Mutating an antibody Fv against the bacterial UPF0235 protein HZ993_11205

This site posed a mixed chemical problem. Its strands presented aromatic and aliphatic side chains among amides, acids and bases, so a binder had to cover greasy surface while still providing partners for polar groups and charges. All structures and binding effects described here were computed, and none was measured.

Target sequence: MTPSRPRNATGDTFFAWDGDTLVVNILGKPAASKDAIGKPMGTQLKVSVTAAPKDGKATDHMVRFLAPLFGVAVADIEVVFGQESIHKQLRIKAPKKLPAVFSV

Starting antibody: VH: QVQLQQSAAELARPGASVKMSCKASGYNFSFGEMHWVKQRPGQGLEWIGYIFVSYDIAEYNQNFKDKTTLTADKSSSTAYMQLNSLTSEDSAVYYCARDRGRFRLDYWGQGTLVTVSA VL: DIVLTQSPASLAVSLGQRATISCRASESLIYKGKNYLNWFQQTPGQPPKLLIYGASKLASGVPARFSGSGSGTDFSLNIHPMEEDDTAMYFCQQGVKSPVTFGGGTKLEIK

Predicted structure:
């Protein structure tokens, strides 16, 4: 049984569905005061992490922060683009829950 | 259903440039990556590079960096590849392919044949 | 660059029998606990078709007579039972490291 899903991204949105996989464009904010999901910033979702922006470590920290919020294992999140950039794209396999920002 | 429709075969002379297209449908092109692969007659597959459509950023195999330019047009859901300074070694079929993440190329275009002859 | 070596280069198999194709990588294809080795089928005049991804997972619409196995540097594609439509070239491909690379191919045909 396939449950209803949020509307697919069109135009000026920060996510899209590819089957059961959620594809999300991220604007990373490393060295922040706390880990948090922020507001959409154009076609990207702002995500803050406390880790410093070094050698992809902030991205690894971000993935660990996000995994429980989507109800998935760290291994279910793939960094498709931006391991060492503030502009990222993630693929989240079969999320079991979604942060409120996806409920539009 | 996902479809990738590539432009027609090209006949070109040495030194010229050609630009081919790959029109996507059936999925969100703007959030995808598009790969390009070369296959010479009777030969294996050689990866050229890809373009991250959302960010308009391309990554190239070093062997093709000076040979090719990858672009995309979100409004028409079309990816483009330009080949420059053509030689006979550029005669091949060129495929576009959609990436499902970490180079899982699950749908391919039908290919564009490029023939370079004097 | 990661080199993928396929063997054999050519294989003839009787209808209904088992075909096994090997792919060996010059370095591990494991990234964050997963194997990034894919298998493709290509019939003449057609684009490659994805059969197997993640070493062992069937792509959408691929019959269960195709299977993949292996880990790290040694991988196999298995076809059982062999059918007439399976006559094709087969390529392995790694997705762990740029540049993307393919094996040299294995030609499979009915004996």
């Amino acid at each position: 049984m396939t449950p209803s899903r949020p509307r697919n991204a069109t135009g000026d949105t920060f996510f899209a569905w590819d089957g059961d996989t959620l594809v999300v464009n991220i604007l990373g904010k490393p060295a922040a005061s706390k880990d948090a999901i922020g507001k959409p910033m154009g076609t990207q979702l702002k995500v803050s992490v406390t880790a410093a922006p070094k050698d992809g470590k902030a991205t690894d920290h971000m993935v660990r922060f996000l995994a429980p919020l989507f109800g998935v294992a760290v291994a279910d999140i793939e960094v498709v683009f931006g391991q060492e950039s503030i502009h990222k794209q993630l693929r989240i396999k079969a999320p079991k829950k979604l942060p409120a920002v996806f409920s539009v | 259903q996902v479809q990738l429709q590539q432009s027609a075969a090209e006949l070109a002379r040495p030194g010229a440039s050609v630009k081919m297209s790959c029109k996507a449908s059936g999925y969100n092109f703007s959030f995808g990556e598009m790969h390009w692969v070369k296959q010479r007659p009777g030969q294996g597959l050689e990866w050229i590079g890809y373009i991250f459509v959302s960010y308009d950023i391309a990554e190239y195999n070093q062997n093709f960096k000076d040979k090719t330019t990858l672009t995309a047009d979100k409004s028409s859901s079309t990816a483009y590849m330009q080949l420059n300074s053509l030689t006979s070694e550029d005669s091949a079929v060129y495929y576009c392919a959609r990436d499902r993440g970490r180079f899982r190329l699950d749908y391919w275009g039908q290919g564009t044949l490029v023939t370079v002859s004097a | 660059d990661i080199v993928l070596t396929q063997s054999p280069a050519s294989l003839a198999v009787s209808l209904g029998q088992r075909a096994t194709i090997s792919c060996r990588a010059s370095e591990s294809l494991i990234y964050k606990g997963k194997n990034y080795l894919n298998w493709f089928q290509q019939t003449p005049g057609q684009p490659p078709k994805l059969l197997i991804y993640g070493a062992s997972k069937l792509a959408s619409g691929v019959p269960a007579r195709f299977s993949g196995s292996g880990s790290g540097t040694d991988f196999s594609l298995n076809i059982h039972p062999m059918e007439e439509d399976d006559t094709a070239m087969y390529f392995c491909q790694q997705g762990v490291k740029s540049p993307v690379t393919f094996g040299g191919g294995t030609k499979l045909e009915i004996k």

Antibody residues are marked HC (heavy chain) or LC (light chain), and unmarked residues belong to the target. Numbering runs sequentially along each chain, without an antibody numbering scheme. Each design was made from the best design so far and compared with it.

Design 1. HC Tyr55His + HC Gly101Asn + LC Lys34Pro altered three loops. HC Tyr55, in CDR-H2, lay against Asn25, Gln44, Phe81, His87 and Lys88, hydrogen-bonding to Gln44 and the Lys88 backbone. HC Gly101, in CDR-H3, grazed Glu78, Val80 and Arg91, while LC Lys34, in CDR-L1, hydrogen-bonded to the Ala75 backbone. The variant's predicted affinity decreased, and no reliable binding pose emerged. Histidine may have lacked tyrosine's reach, and proline cannot donate a hydrogen bond, but the effects could not be separated.

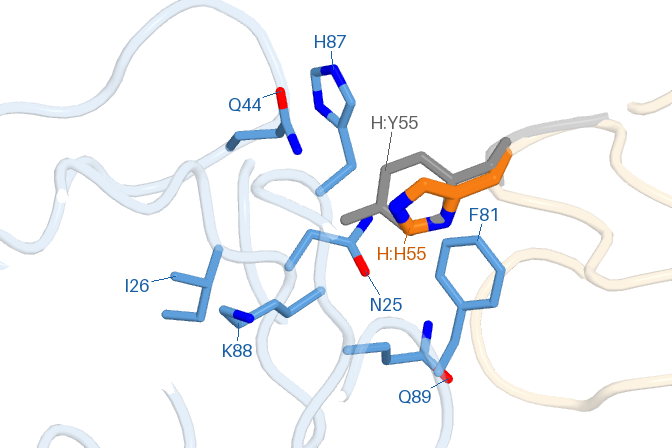
HC Tyr55His laid onto the earlier pose near Asn25, Gln44, Phe81 and Lys88, with the old side chain gray, the new one orange and target residues blue. In every panel, a dashed line is a polar contact in that particular model; a bond that most other predictions lack is treated as absent in the text.

Design 2. HC Arg98Phe + HC Arg102Lys + LC Tyr36Leu changed residues facing acids. In CDR-H3, HC Arg98 brushed Asp18 and HC Arg102 rested against Glu78, which LC Tyr36 of CDR-L1 also skimmed. Predicted affinity after these mutations was sharply reduced. The complex could not be modelled with confidence, although removing a positive charge near Asp18 was one plausible cost.

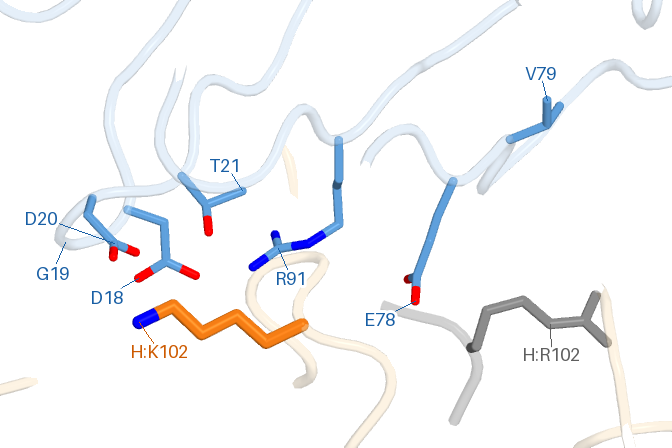
HC Arg102Lys laid onto the earlier pose near Asp18, Glu78 and Arg91.

Design 3. HC Ser54Thr + HC Gly101Asn + HC Arg102Tyr replaced a CDR-H2 serine that hydrogen-bonded to Asn25, the lightly contacting glycine and the arginine beside Glu78. The computed verdict was that binding worsened greatly. With no dependable pose, the cause was uncertain. The larger residues may have crowded the interface, and tyrosine offered Glu78 no opposite charge.

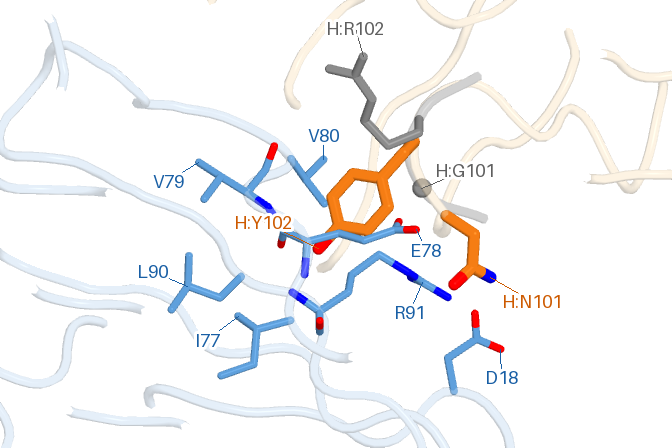
HC Arg102Tyr and HC Gly101Asn laid onto the earlier pose near Glu78, Val80 and Arg91.

Design 4. HC Glu33Asp + HC Ser54Ala + LC Tyr36Phe shortened a CDR-H1 acid that only skimmed Val80, and removed the hydroxyls of the serine bonded to Asn25 and the tyrosine near Glu78. The prediction flagged a possible large affinity loss. No trustworthy pose was found. Alanine could not have kept the serine's side-chain hydrogen bond, which may have been part of the penalty.

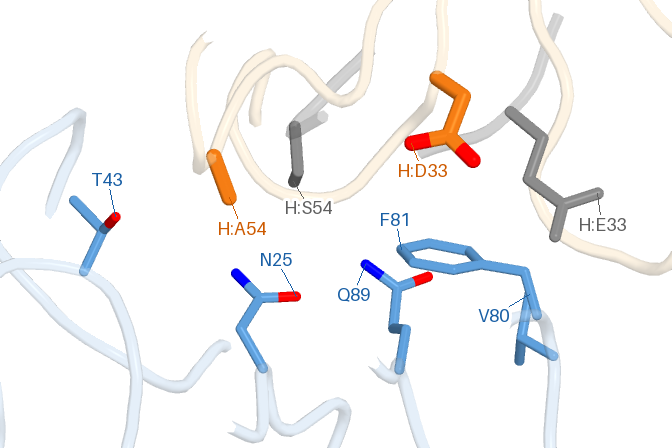
HC Ser54Ala and HC Glu33Asp, shown with Asn25, Val80 and Phe81.

Design 5. HC Asn28His + HC Tyr55Ser + HC Arg102Lys changed a CDR-H1 residue lying on Ala16, the tyrosine spanning Asn25, Gln44 and Phe81, and the arginine against Glu78. The predicted outcome was a large loss of binding, with no convincing pose. Serine kept a hydroxyl but lacked the ring that covered the surface and held that group out toward the target. This was a likely contributor, though not an isolated one.

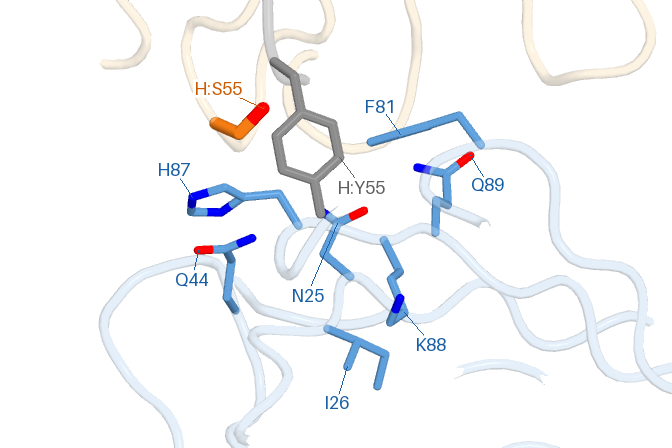
HC Tyr55Ser, shown with Asn25, Gln44, Phe81, His87 and Lys88.

Design 6. HC Glu33Lys alone reversed the charge of the CDR-H1 residue that made only glancing contact with Val80. The substitution greatly enhanced predicted affinity and was carried forward. The lysine hydrogen-bonded to the Val80 backbone, while HC Arg102 lost its contact with Glu78. The likely explanation was that a strand's exposed carbonyl oxygen needs a donor, which lysine can supply and a charged glutamate cannot. Even a hydrophobic target residue could thus offer a polar foothold through its backbone.

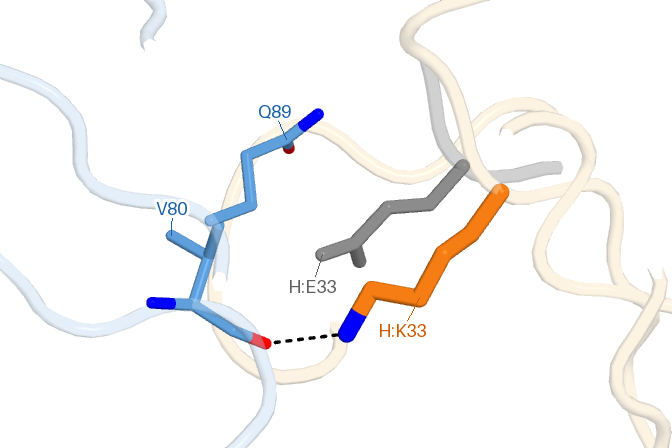
HC Glu33Lys, shown with Val80 and Gln89.

Design 7. HC Asn28Thr + HC Val53Pro + HC Asp106Ala changed an asparagine that now only grazed Ala16, along with CDR-H2 and CDR-H3 residues that had no steady target contact. The variant's predicted affinity increased, and all three mutations were kept. HC Thr28 settled against Ala16, a reasonable partner for its methyl group. Elsewhere, HC Arg98 formed a salt bridge with Asp18, HC Arg102 lay against Val80, and LC Tyr36 hydrogen-bonded to Glu78. HC Pro53 and HC Ala106 still made no lasting contact. Proline might have stiffened its loop, and removing the aspartate might have freed HC Arg98, but no mutation could be credited individually.

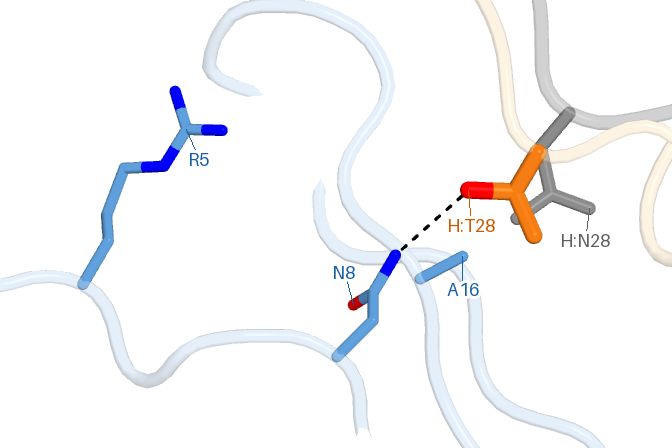
HC Asn28Thr, shown with Arg5, Asn8 and Ala16.

Design 8. HC Gly32Ser + HC Ile51Ser + HC Ile57Val changed CDR-H1 and CDR-H2 residues that did not steadily touch the target, and trimmed HC Ile57, which leaned on Phe81. Predicted affinity after these mutations was improved, making this the best design so far. HC Val57 kept the contact with Phe81, and neither serine gained one. The contacts did not explain the improvement, which may have come from changes in loop shape.

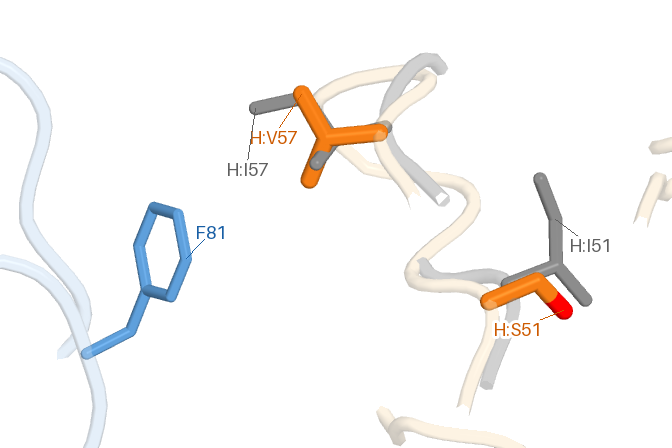
HC Ile57Val and HC Ile51Ser, shown with Phe81.

Design 9. HC Phe31Trp enlarged a CDR-H1 ring that nestled among Thr13, Phe14, Phe15, Ala16, Val23 and Asn25, at a position whose backbone hydrogen-bonded to Gln89. By computation, binding worsened greatly, and no pose could be assigned reliably. Since this was the only mutation, the patch appeared to prefer phenylalanine's size and shape to the larger indole.

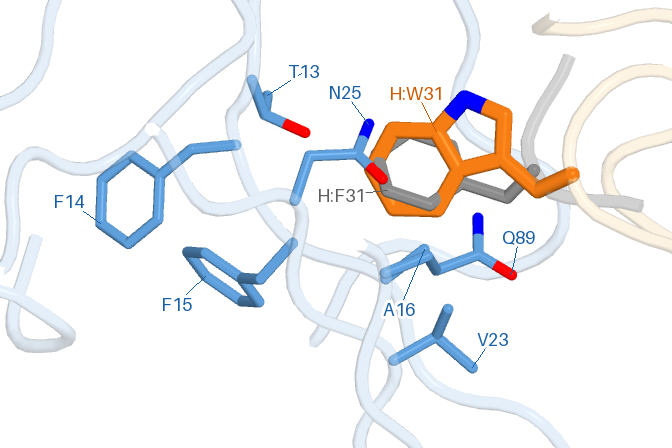
HC Phe31Trp, shown with Thr13, Phe14, Phe15, Ala16, Val23 and Asn25.

Design 10. HC Phe31Tyr + HC Ser54Pro + HC Arg102Lys changed that same ring, the serine bonded to Asn25 and the arginine lying across Glu78 and Val80. The model flagged a possible affinity loss. HC Tyr31 added hydrogen bonds to the Thr13 and Phe15 backbones but no longer lay against Val23. HC Pro54 lost the bond to Asn25, and HC Lys102 only brushed the arginine's partners. HC Tyr55 also left Asn25, and LC Tyr36 lost its bond to Glu78. The new hydrogen bonds apparently did not repay the losses around them.

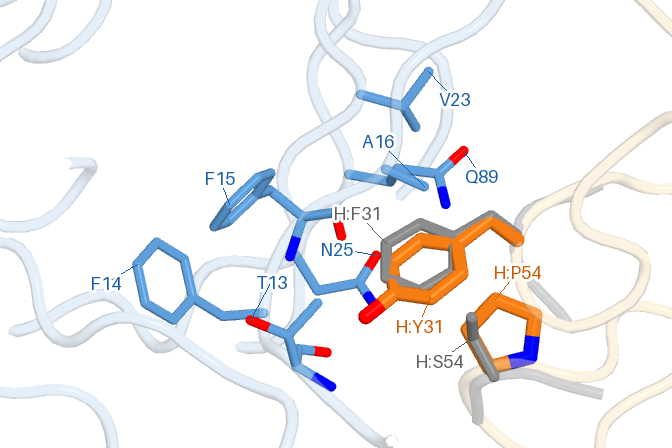
HC Phe31Tyr and HC Ser54Pro, shown with Thr13, Phe15, Val23 and Asn25.

Design 11. HC Arg100Lys + HC Gly101Arg + LC Lys32Ser rearranged positive charges. HC Arg100, in CDR-H3, formed a salt bridge with Asp18 and a hydrogen bond from its own backbone to Arg91, while HC Gly101 skimmed Val80 and Arg91. LC Lys32, in CDR-L1, paired with Asp60 and hydrogen-bonded to Gln83. The outcome was a large predicted loss of binding. HC Lys100 kept the salt bridge but not the backbone bond. HC Arg101 paired with Glu78 but pressed against the like-charged Arg91, and LC Ser32 lost contact. Despite some new bonds from CDR-H2, those from HC Lys33 to Val80 and HC Tyr55 to Gln44 disappeared. The added salt bridge seemed poor compensation for this disruption.

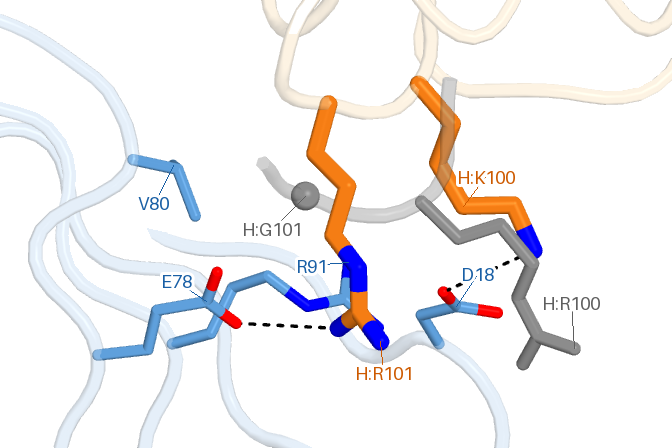
HC Gly101Arg and HC Arg100Lys, shown with Asp18, Glu78, Val80 and Arg91.

Design 12. HC Tyr55Asn alone put a short amide in place of the ring that covered Asn25, Phe81 and His87 and bonded to Gln44 and the Lys88 backbone. The substitution strongly reduced predicted affinity and left no credible pose. Asparagine can form hydrogen bonds, but it probably could neither reach the same partners nor cover the same surface.

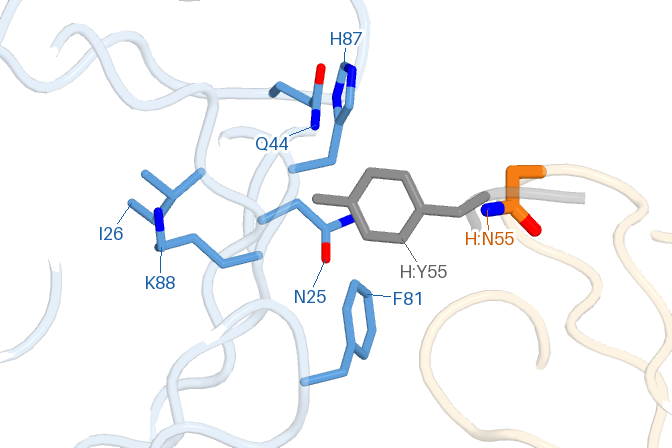
HC Tyr55Asn, shown with Asn25, Gln44, Phe81, His87 and Lys88.

Design 13. HC Tyr50Phe + HC Tyr55Ala + LC Lys32Thr changed a CDR-H2 tyrosine at the fringe of Phe81, the extensively engaged HC Tyr55 and the lysine paired with Asp60. The variant's predicted affinity decreased steeply, and its placement on the target was unresolved. Stripping the ring from HC position 55 and the charge from LC position 32 probably weakened separate parts of the interface at once.

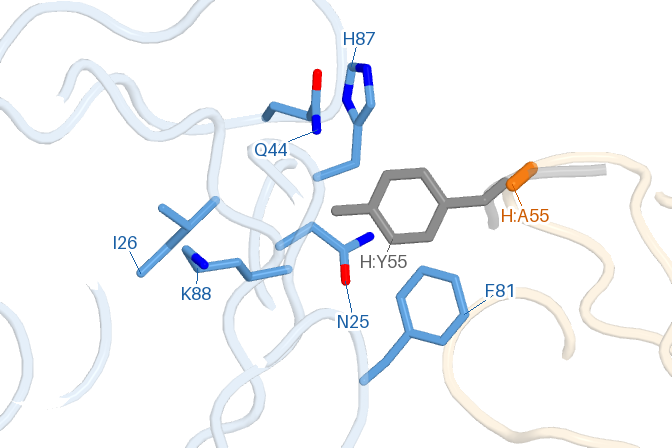
HC Tyr55Ala laid onto the earlier pose near Asn25, Gln44, Phe81 and Lys88.

Design 14. HC Tyr55Gln placed a longer amide where the tyrosine lay against Phe81 and His87 and bonded to Gln44 and Lys88. Predicted affinity after this mutation was reduced. Glutamine touched Phe81 and hydrogen-bonded to Asn25, but gave up Gln44, His87 and Lys88. HC Ser54 lost its own bond to Asn25, and HC Arg102 left Val80. The extra length may explain why glutamine cost less than asparagine, yet it reproduced only part of the tyrosine's role.

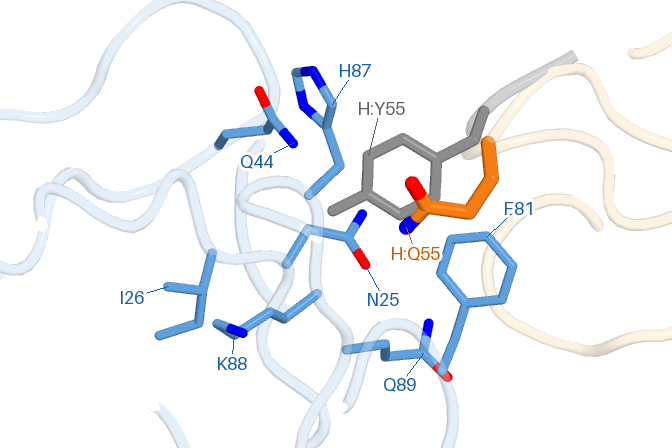
HC Tyr55Gln, shown with Asn25, Gln44, Phe81, His87 and Lys88.

Design 15. HC Phe52Ser + HC Gly101Asp + LC Lys32Tyr replaced a CDR-H2 ring resting on Phe81 and Gln89, the glycine near Val80 and Arg91, and the lysine bonded to Asp60 and Gln83. The computed verdict was much worse binding. No well-defined pose was available to show why. Lost aromatic contact, a lost salt bridge and a new acid near Glu78 were all possible causes.

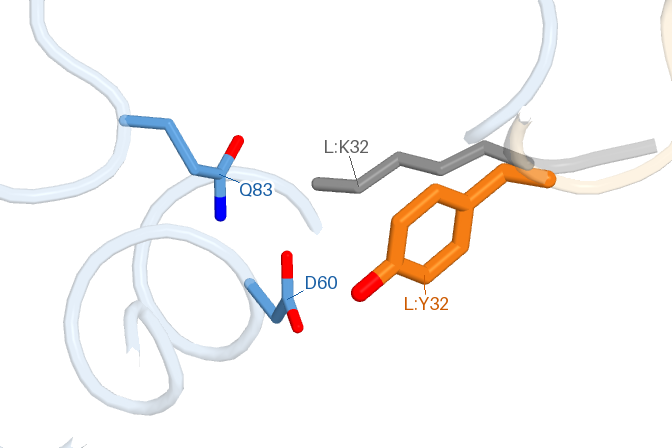
LC Lys32Tyr laid onto the earlier pose near Asp60 and Gln83.

Design 16. HC Arg100Phe + HC Gly101Asp + HC Arg104Asn made CDR-H3 less positive. HC Arg100 paired with Asp18, both arginines lay close to the like-charged Arg91, and the glycine grazed Val80 and Arg91. The prediction flagged a possible large drop in affinity. HC Phe100 made only faint contact, HC Asn104 made no steady contact, and HC Asp101 touched Arg91 but sat near the like-charged Glu78. Among other shifts, LC Lys34 gained a salt bridge with Glu78, while HC Tyr55 lost its bond to Gln44 and HC Val57 left Phe81. Easing repulsion from Arg91 apparently could not offset a lost salt bridge and a new repulsion between acids.

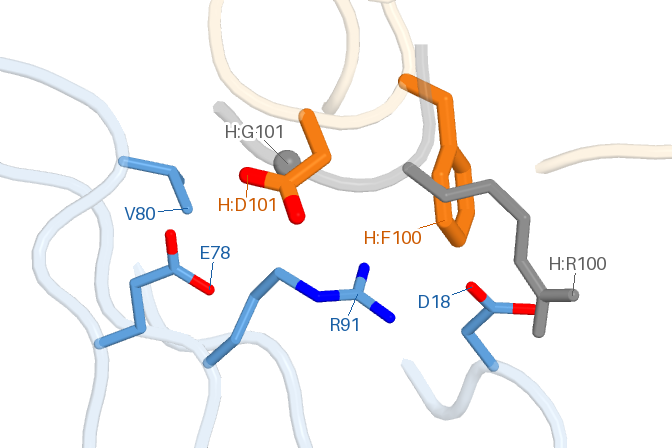
HC Arg100Phe and HC Gly101Asp, shown with Asp18, Glu78, Val80 and Arg91.

Design 17. HC Phe31Trp + HC Tyr50Phe + HC Tyr55Phe exchanged aromatics on the Phe14 and Phe15 patch, at the edge of Phe81, and beside Gln44 and Lys88. The predicted outcome was a large loss of binding. This time HC Trp31 was accommodated and also reached Val24, while HC Phe50 lay against Phe81. HC Phe55 kept the tyrosine's ring contacts but not its hydrogen bonds. HC Arg102 gained a backbone bond to Glu78 but left Val80, HC Thr28 left Ala16, and HC Arg100 lost its backbone bond to Arg91. More aromatic contact was evidently not enough. Because tryptophan had been costly alone, the missing hydroxyl's share remained uncertain.

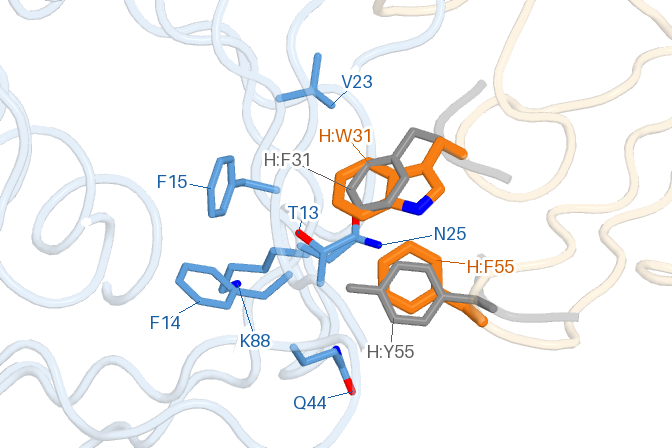
HC Phe31Trp and HC Tyr55Phe, shown with Phe14, Phe15, Val23, Asn25, Gln44 and Lys88.

Design 18. HC Arg100Ile put a hydrophobic side chain in place of the arginine that paired with Asp18 and bonded through its backbone to Arg91. The substitution greatly reduced predicted affinity. The backbone bond survived, but the salt bridge vanished and HC Arg98 now lay near Arg91. HC Tyr55 lost its packing against Lys88, HC Val57 left Phe81, and LC Tyr36 lost its bond to Glu78. This single change suggested that pairing with Asp18 was worth more than the repulsion from Arg91 cost.

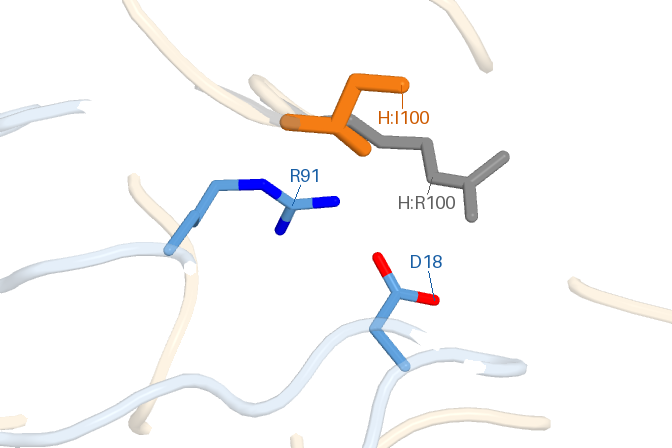
HC Arg100Ile, shown with Asp18 and Arg91.

The best overall was design 8, which carried HC Asn28Thr + Gly32Ser + Glu33Lys + Ile51Ser + Val53Pro + Ile57Val + Asp106Ala with an unchanged LC. It was predicted to bind far better than the starting antibody, with a confidently modelled interface.

Final antibody: VH: QVQLQQSAAELARPGASVKMSCKASGYTFSFSKMHWVKQRPGQGLEWIGYSFPSYDVAEYNQNFKDKTTLTADKSSSTAYMQLNSLTSEDSAVYYCARDRGRFRLAYWGQGTLVTVSA VL: DIVLTQSPASLAVSLGQRATISCRASESLIYKGKNYLNWFQQTPGQPPKLLIYGASKLASGVPARFSGSGSGTDFSLNIHPMEEDDTAMYFCQQGVKSPVTFGGGTKLEIK

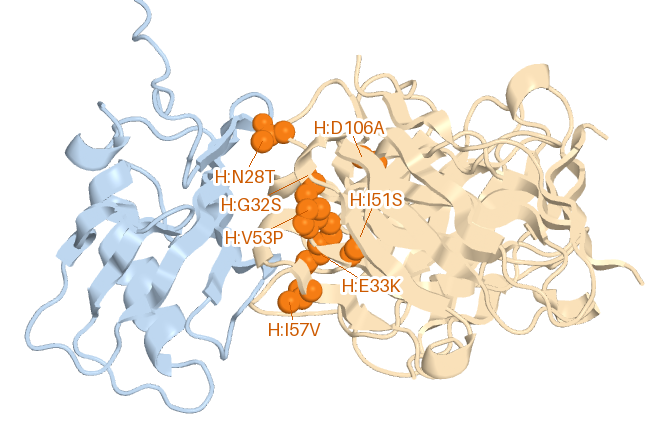
The whole final complex, with the target pale blue, the antibody pale orange and side chains that differ from the start as orange spheres.

The predictions favored a binder built around two well-fitted rings: phenylalanine at HC 31, on the patch from Thr13 to Ala16 with Val23, and tyrosine at HC 55, covering Asn25 and Phe81 while bonding to Gln44 and the Lys88 backbone. They also favored positive side chains with specific partners, most clearly lysine at HC 33 for the Val80 backbone and arginine at HC 100 for Asp18.

Support for the surrounding positions came only from contacts and combined mutations. It pointed to basic residues at HC 98 for Asp18, HC 102 beside Glu78, LC 32 for Asp60 and LC 34 for the Ala75 backbone. Hydroxyls at HC 54 and LC 36 served Asn25 and Glu78, HC Phe52 and HC Val57 covered Phe81, and HC Thr28 suited Ala16.

The predictions disfavored an acid at HC 33, tryptophan at HC 31, smaller substitutes for HC Tyr55 and an uncharged side chain at HC 100. Every design that replaced HC Gly101, between Glu78 and Arg91, also fared worse, although that position was never changed alone. Throughout, the modelled site seldom rewarded a new contact that came at the expense of established ones.